Engineer: The target is a Bacteroidota protein with a bifunctional deaminase-reductase C-terminal domain, and the binder has 63 residues.

Target: MRQIIASEWVSLDGVFDSTNFGTWFNPYHSDSRAAYIQQTIDNCDAMLYGRNTYQMLYPYWSSLKNNEMGVADKLNNVKKYMVSGSITDAPWGDTTIISKDVIDAIAEIKQQPGGNILIQGSGQLVNALLEAGLIDELKLLIQPHIAGYGERLLQKPVAEGFQLKQAEQLEKGVIVLSYVPVK

Starting binder: EKPLTPEEMQKSHKAFEKYLKDGAALTDEEQREYLKKFFPDDPDVFERFWAFLKKFGGRPPFQ

Co-folded model of the target and the binder:
């Protein structure tokens, strides 16, 4: 069974809103943080996106052809799934649109042969999959900064707890936490 | 406004990579002035790139 990994960049107070990265994310740039991000992207066989994330990333990354930041070739070439009820065109490489029975379709994809499926961002999709018990690992890259406003990643209770799989300190006080659901 | 072409985006990303190498801890205004130097003949391309970056907190979008 394929594993679904949700990888999220957050502030200390759980904000993941990229419009404010200049205040809570960018100041904590480091070689170890960049390496973590690259390794996380490299360790998947497919990516799963919400519509907004897909549309945000496509025009930028599809223009880049020299493996920029060590990730551009992977992002452009990896198998992609996009969740959208209204869009019928997904021009970024090899993309399958999931428009109907989303939870069941994703559960079926997990039964297919292949490696890990990575979700980057896509907070609404991640919350829906957490409620459905389809997230196998939640990876949090935590900046030591209180953002104070902006969209928060986790907005609803989940009945199950999580078991810590890994904790790692990076440069500049950035923390990686990896959690798996408790059955 | 008018989107950057692929060639304009590639040039703009090279400027951003240089920014990361030289001093990623700059304020927004300092970042703007730093990146502007890479577009001496292309002020329209710079302004469109800057507007694009500001949507994503001053970096390429990932989430």
């Amino acid at each position: 069974m394929r594993q679904i990994i949700a990888s999220e960049w957050v502030s200390l107070d759980g904000v993941f809103d990229s419009t404010n990265f200049g205040t809570w994310f960018n100041p904590y740039h480091s070689d170890s943080r960049a390496a973590y991000i690259q390794q996380t992207i490299d360790n998947c066989d497919a990516m799963l996106y919400g519509r907004n994330t897909y549309q945000m990333l496509y025009p930028y990354w599809s223009s880049l052809k020299n493996n920029e930041m060590g990730v551009a070739d992977k992002l452009n070439n990896v198998k992609k799934y996009m969740v959208s009820g209204s869009i019928t065109d997904a021009p970024w490489g090899d993309t399958t649109i999931i428009s109907k029975d989303v939870i069941d379709a994703i559960a079926e994809i997990k039964q297919q042969p292949g490696g890990n499926i990575l979700i980057q961002g896509s907070g609404q999709l991640v919350n829906a999959l957490l409620e459905a018990g389809l997230i196998d690992e939640l990876k949090l890259l935590i900046q030591p900064h209180i953002a104070g406003y902006g969209e928060r990643l986790l907005q609803k209770p989940v009945a199950e707890g999580f078991q810590l799989k890994q904790a790692e300190q990076l440069e500049k006080g950035v923390i990686v936490l990896s959690y798996v659901p408790v059955k | 406004e008018k989107p950057l072409t692929p060639e304009e985006m590639q040039k703009s990303h090279k400027a951003f990579e240089k920014y990361l190498k030289d001093g990623a801890a700059l304020t927004d205004e300092e970042q703007r002035e730093y990146l502007k130097k890479f577009f001496p003949d292309d002020p329209d391309v710079f302004e469109r790139f800057w507007a694009f970056l500001k949507k994503f907190g001053g970096r390429p979008p990932f989430q």

Where is the site?

Analyst: It spans the target's strand residues W9 and Q120, the stretch from F16 to R33, and helices bearing I37, I41, Y60 and W61. Every structure and binding effect here is computed, not measured.

Engineer: Tell me whether the binder replacements M9Q, R59Q and P61I affect binding.

Analyst: They seem to: predicted binding weakens. Q59 loses arginine's hydrogen bond to target N26. I61 keeps a backbone bond to target W61 but loses proline's packing against target M56, L57 and Y60. Q9 adds a bond to that tyrosine's backbone, apparently too little compensation.

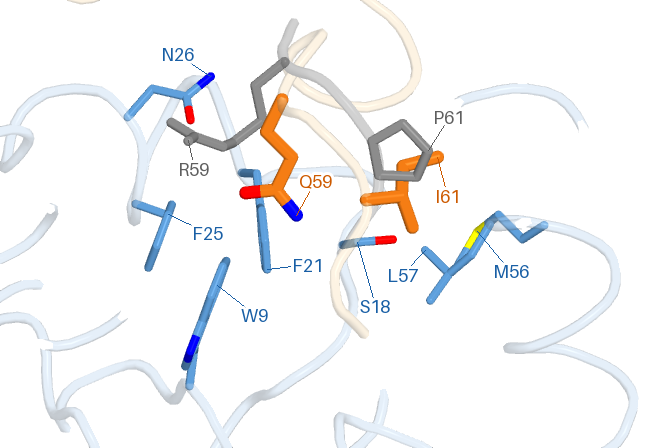
R59Q and P61I near target F21, N26 and M56, with old side chains gray, new ones orange and target residues blue. Only one of the repeated predictions is pictured each time, with dashes for its possible hydrogen bonds; the text follows the consensus of the predictions, so the two can differ.

Engineer: Does the G57R, P61G mutant retain less affinity than the current lead?

Analyst: Yes, less is predicted. The pose shifts, position 57 loses its backbone bonds to target S18, G22 and N26, and G61 only grazes the target. Glycine permits unusual backbone angles and proline restricts them, so either replacement could reshape this loop.

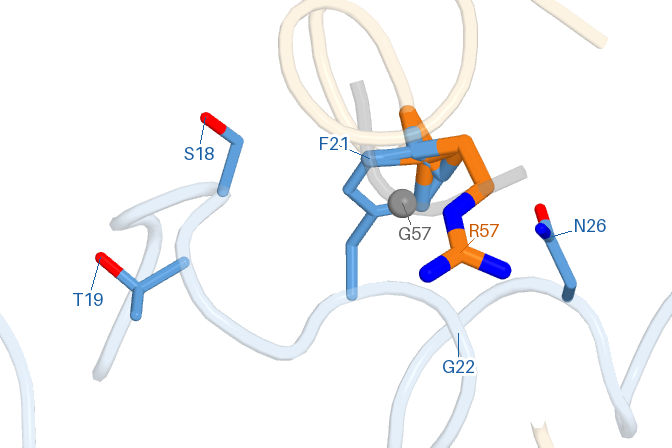
G57R beside target S18, G22 and N26.

Engineer: Rate Q10R with P61Q as positive, negative or null for affinity.

Analyst: Strongly negative, by prediction. No reliable pose emerges, so the new contacts are unknown. At stake are Q10's bond to the backbone of target S63 and P61's nonpolar packing.

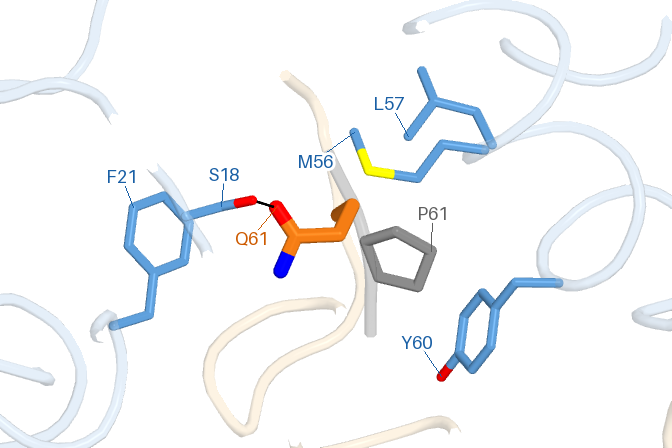
P61Q with target M56, L57 and Y60.

Engineer: Is G57V with G58L an upgrade or a downgrade?

Analyst: A predicted downgrade. V57 rests against target S18 and F21 but gives up glycine's backbone bonds, while L58 merely brushes target N26. Binder Q63 also loses its bond to target F16. Added bulk seems a poor trade here.

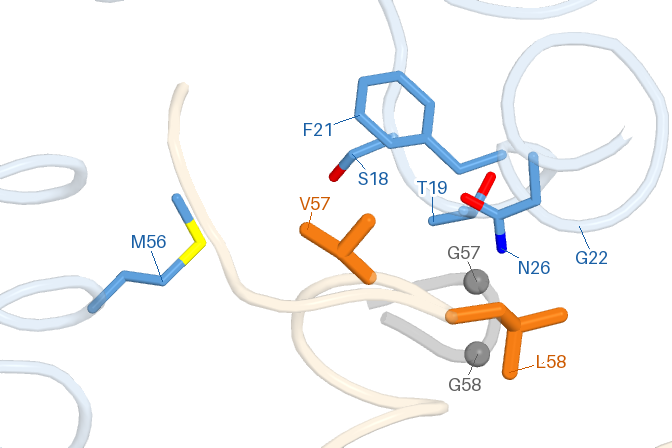
G57V and G58L near target S18, F21 and N26.

Engineer: Do E17M and F62A affect binding?

Analyst: They appear to weaken it in the model. F62 fills a hydrophobic pocket of target W9, I37, I41, W61 and V71, whereas alanine reaches only W9. M17 trades a bond to target M69's backbone for packing. The emptied pocket is my suspect, though neither replacement is isolated.

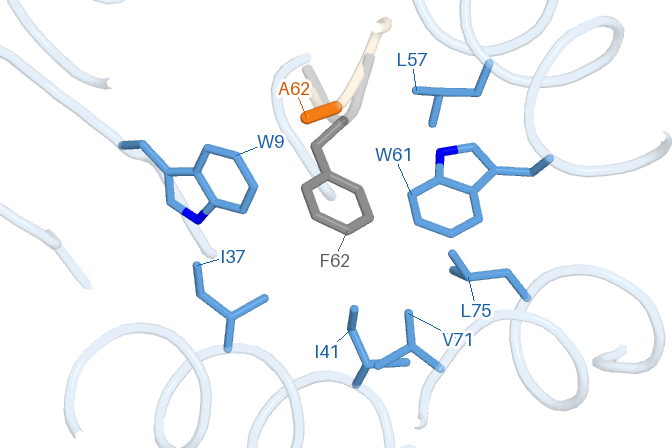
F62A among target W9, I37, I41 and W61.

Engineer: Does the M9A, L20W, R59I mutant retain less affinity?

Analyst: Yes, it is expected to. A9 loses methionine's packing on target Y60 and S63, and binder Q10's bond to S63 disappears. I59 stays against target F21 and F25 but lets go of N26. W20 adds a backbone bond to target H29 and reaches M69, seemingly without offsetting the losses.

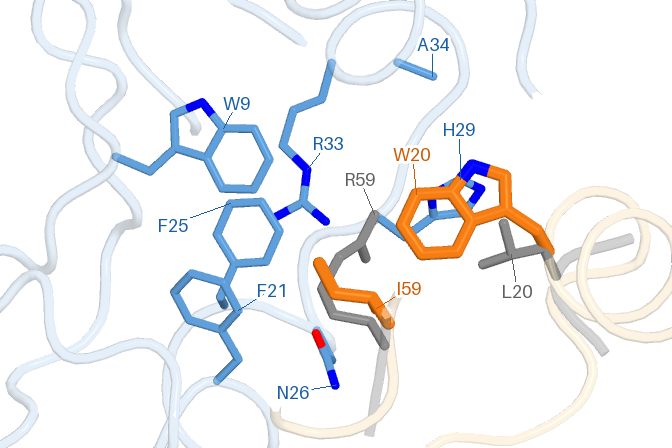
R59I and L20W near target F21, F25 and H29.

Engineer: How do you rate P60F with Q63R?

Analyst: Very negative, the prediction suggests, and the binder cannot be placed with confidence. In the current lead, P60 leans on target Y60, and Q63 bonds to the backbone of target W9 and F16. Larger side chains may not fit there.

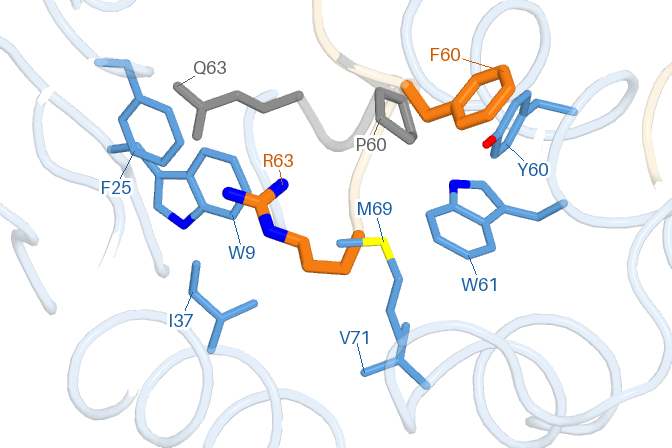
Q63R and P60F overlaid on the earlier pose, with target W9, F25 and Y60.

Engineer: Are L20H, K55T and F56T an upgrade or a downgrade?

Analyst: A large computed downgrade, with no dependable pose. L20 normally contacts target H29, F56 contacts target M56, and K55 skims target T19. Two branched threonines might strain the binder's third helix, but that is conjecture.

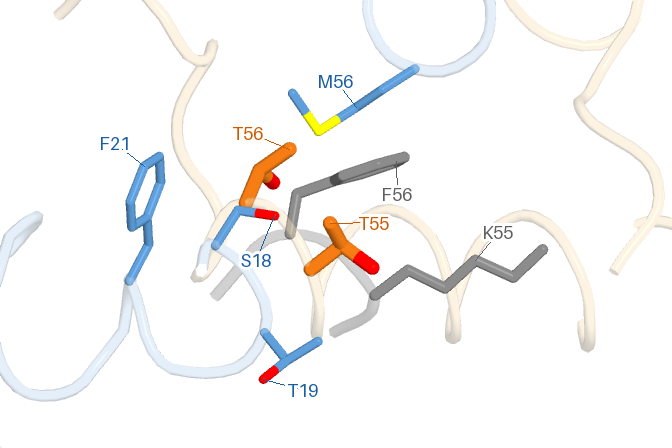
F56T and K55T near target T19 and M56.

Engineer: Tell me whether A24V and K55I affect binding.

Analyst: They seem to: modelled binding falls. Position 24 loses a faint touch on target N26, and I55 only brushes target S18 and M56. Binder Q63 loses its bond to target F16, but the replaced residues' own contacts explain little.

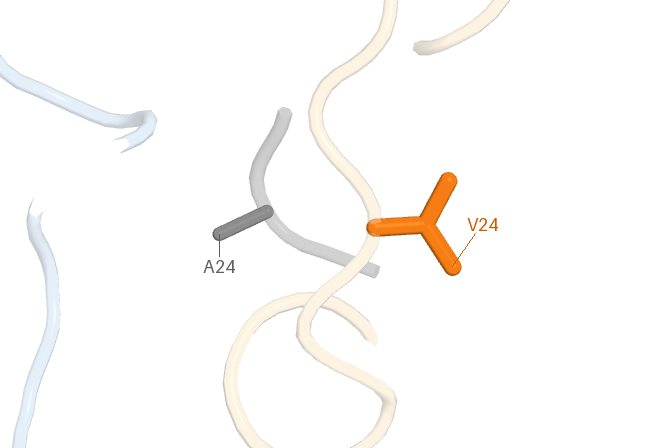
A24V with the old binder overlaid on the new pose and no target residue near enough to draw.

Engineer: Does the A24R, P60T mutant retain less affinity?

Analyst: Yes, much less is predicted, and its placement is uncertain. A24 hardly reaches target N26, whereas P60 sits against target Y60. Threonine may loosen a loop that proline stiffens, though the arginine could also matter.

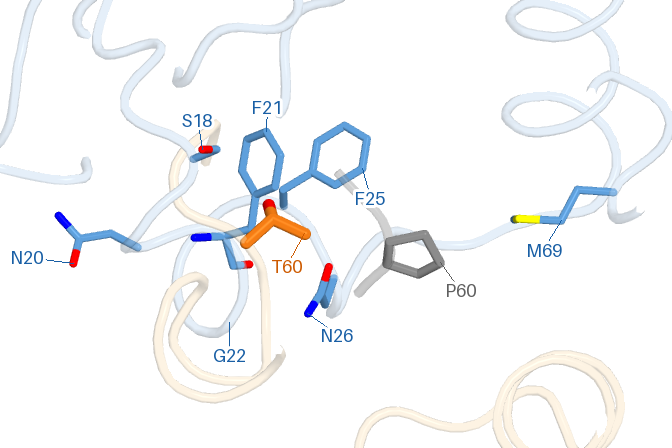
P60T overlaid on the earlier pose, with target F21, F25 and M69.

Engineer: Rate P6Y, Q10R and F62W together.

Analyst: Sharply negative, as computed, leaving no trustworthy pose. P6 and Q10 ordinarily meet target S63. Tryptophan may be too large for F62's pocket, but Q10R also appears in an earlier mutant that fares as poorly.

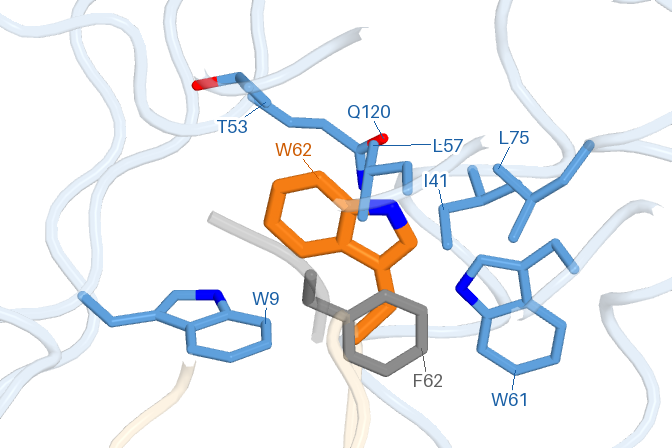
F62W among target W9, I41, L57 and W61.

Engineer: Upgrade or downgrade for M9F, F52T and K54R?

Analyst: A steep predicted downgrade, with the pose unresolved. Binder M9 and F52 both press against target Y60, while K54 has no lasting contact. Altering two of that ring's partners may spoil the fit.

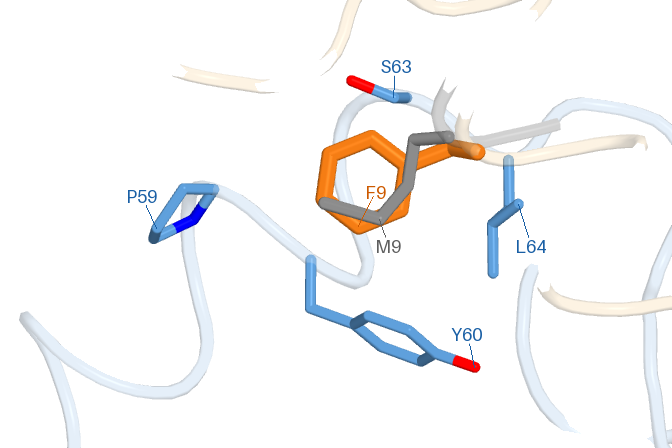
M9F beside target Y60, S63 and L64.

Engineer: Do A24G, A25N and R59H affect binding?

Analyst: They seem to: predicted binding improves, and this becomes the current lead. N25 gains contact with target P27, which G24 also grazes. H59 keeps the packing on target F21, F25 and N26 without arginine's positive charge near target R33. The mutants with glutamine or isoleucine also shed that charge yet fare worse, so retained packing or the accompanying replacements may matter.

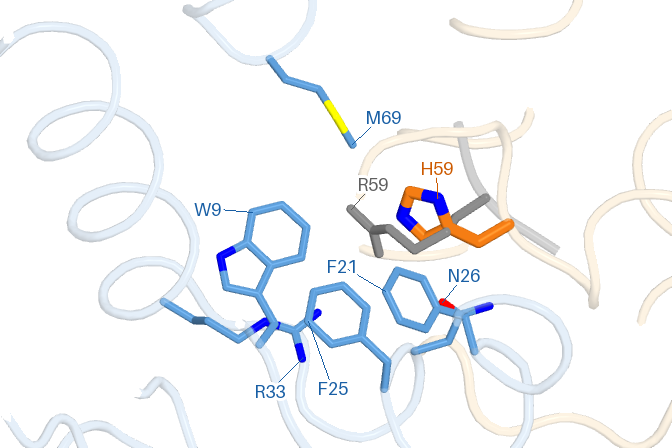
R59H with target F21, F25, N26 and R33.

Engineer: Does adding P40E and F56S leave less affinity?

Analyst: No, the model gives it more, and both carry forward. E40 has no stable target contact, and S56 gives up close packing on target M56. However, binder G57 makes backbone bonds to target S18 and N26, and binder F52 reaches target P59, while a few other contacts lapse. A small serine may let the loop settle.

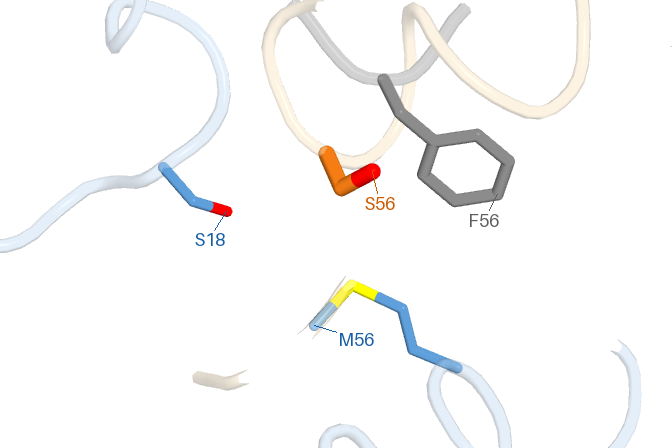
F56S beside target S18 and M56.

Engineer: How do F49L and G57L rate?

Analyst: Heavily negative in the prediction, with no credible pose. F49 only skims target Y60, while G57 supplies those backbone bonds. Arginine, valine and leucine at 57 all accompany setbacks, suggesting little tolerance for a side chain.

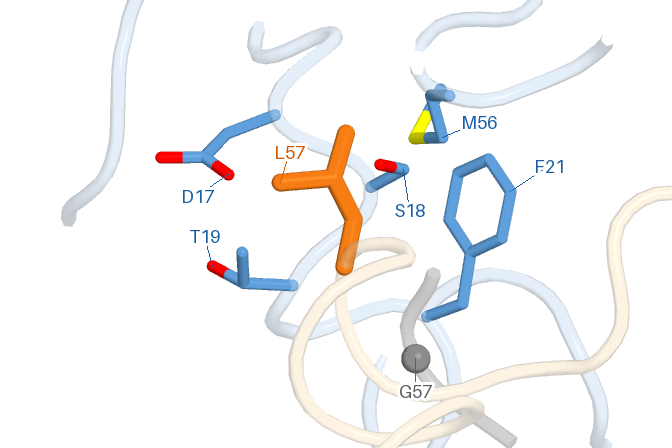
G57L overlaid on the earlier pose, with target S18, T19 and F21.

Engineer: Is F16L with D28P an upgrade or a downgrade?

Analyst: A predicted upgrade, and both stay. L16 gains a light touch on target Y60, and position 28 loses one on target G22. Binder H59 picks up packing on target F21, while F52 leaves target P59. These small shifts don't clearly explain the gain.

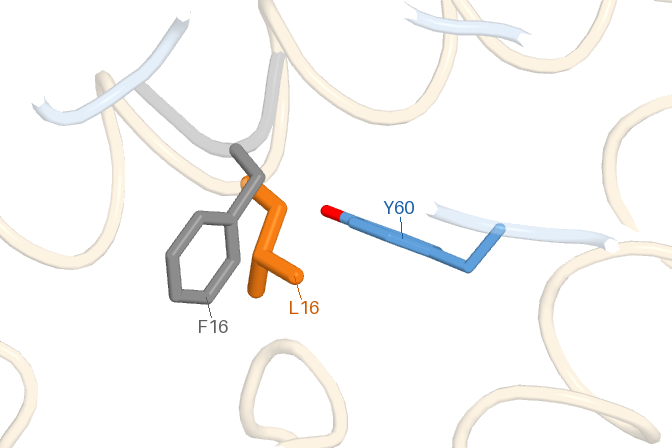
F16L beside target Y60.

Engineer: Which design is best overall?

Analyst: That last mutant, carrying F16L, A24G, A25N, D28P, P40E, F56S and R59H. It is predicted to bind far better than the starting binder, with a confidently modelled interface.

Final binder: EKPLTPEEMQKSHKALEKYLKDGGNLTPEEQREYLKKFFEDDPDVFERFWAFLKKSGGHPPFQ

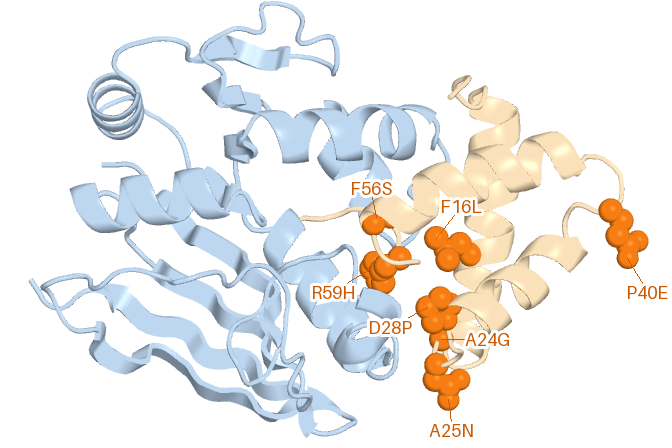
The final complex, with the target pale blue, the binder pale orange and replaced side chains as orange spheres.

Engineer: What does this target want from a binder?

Analyst: The predictions favor a well-shaped terminal loop. That means glycines at binder positions 57 and 58 for backbone bonding, histidine at 59 against target F21 and F25, and prolines at 60 and 61 against target Y60. Phenylalanine at 62 fills the hydrophobic pocket, and glutamine at 63 bonds to the target's backbone.

On the binder's helices, they favor keeping M9, H13 and F52 around target Y60, with Q10 bonding to target S63. They disfavor bulk at 57, replacing those two prolines, resizing F62, and arginine at 10 or 63. The gains come with changes mostly at the edge of the interface or away from it. Since every mutant combines replacements, each single-position preference remains an inference.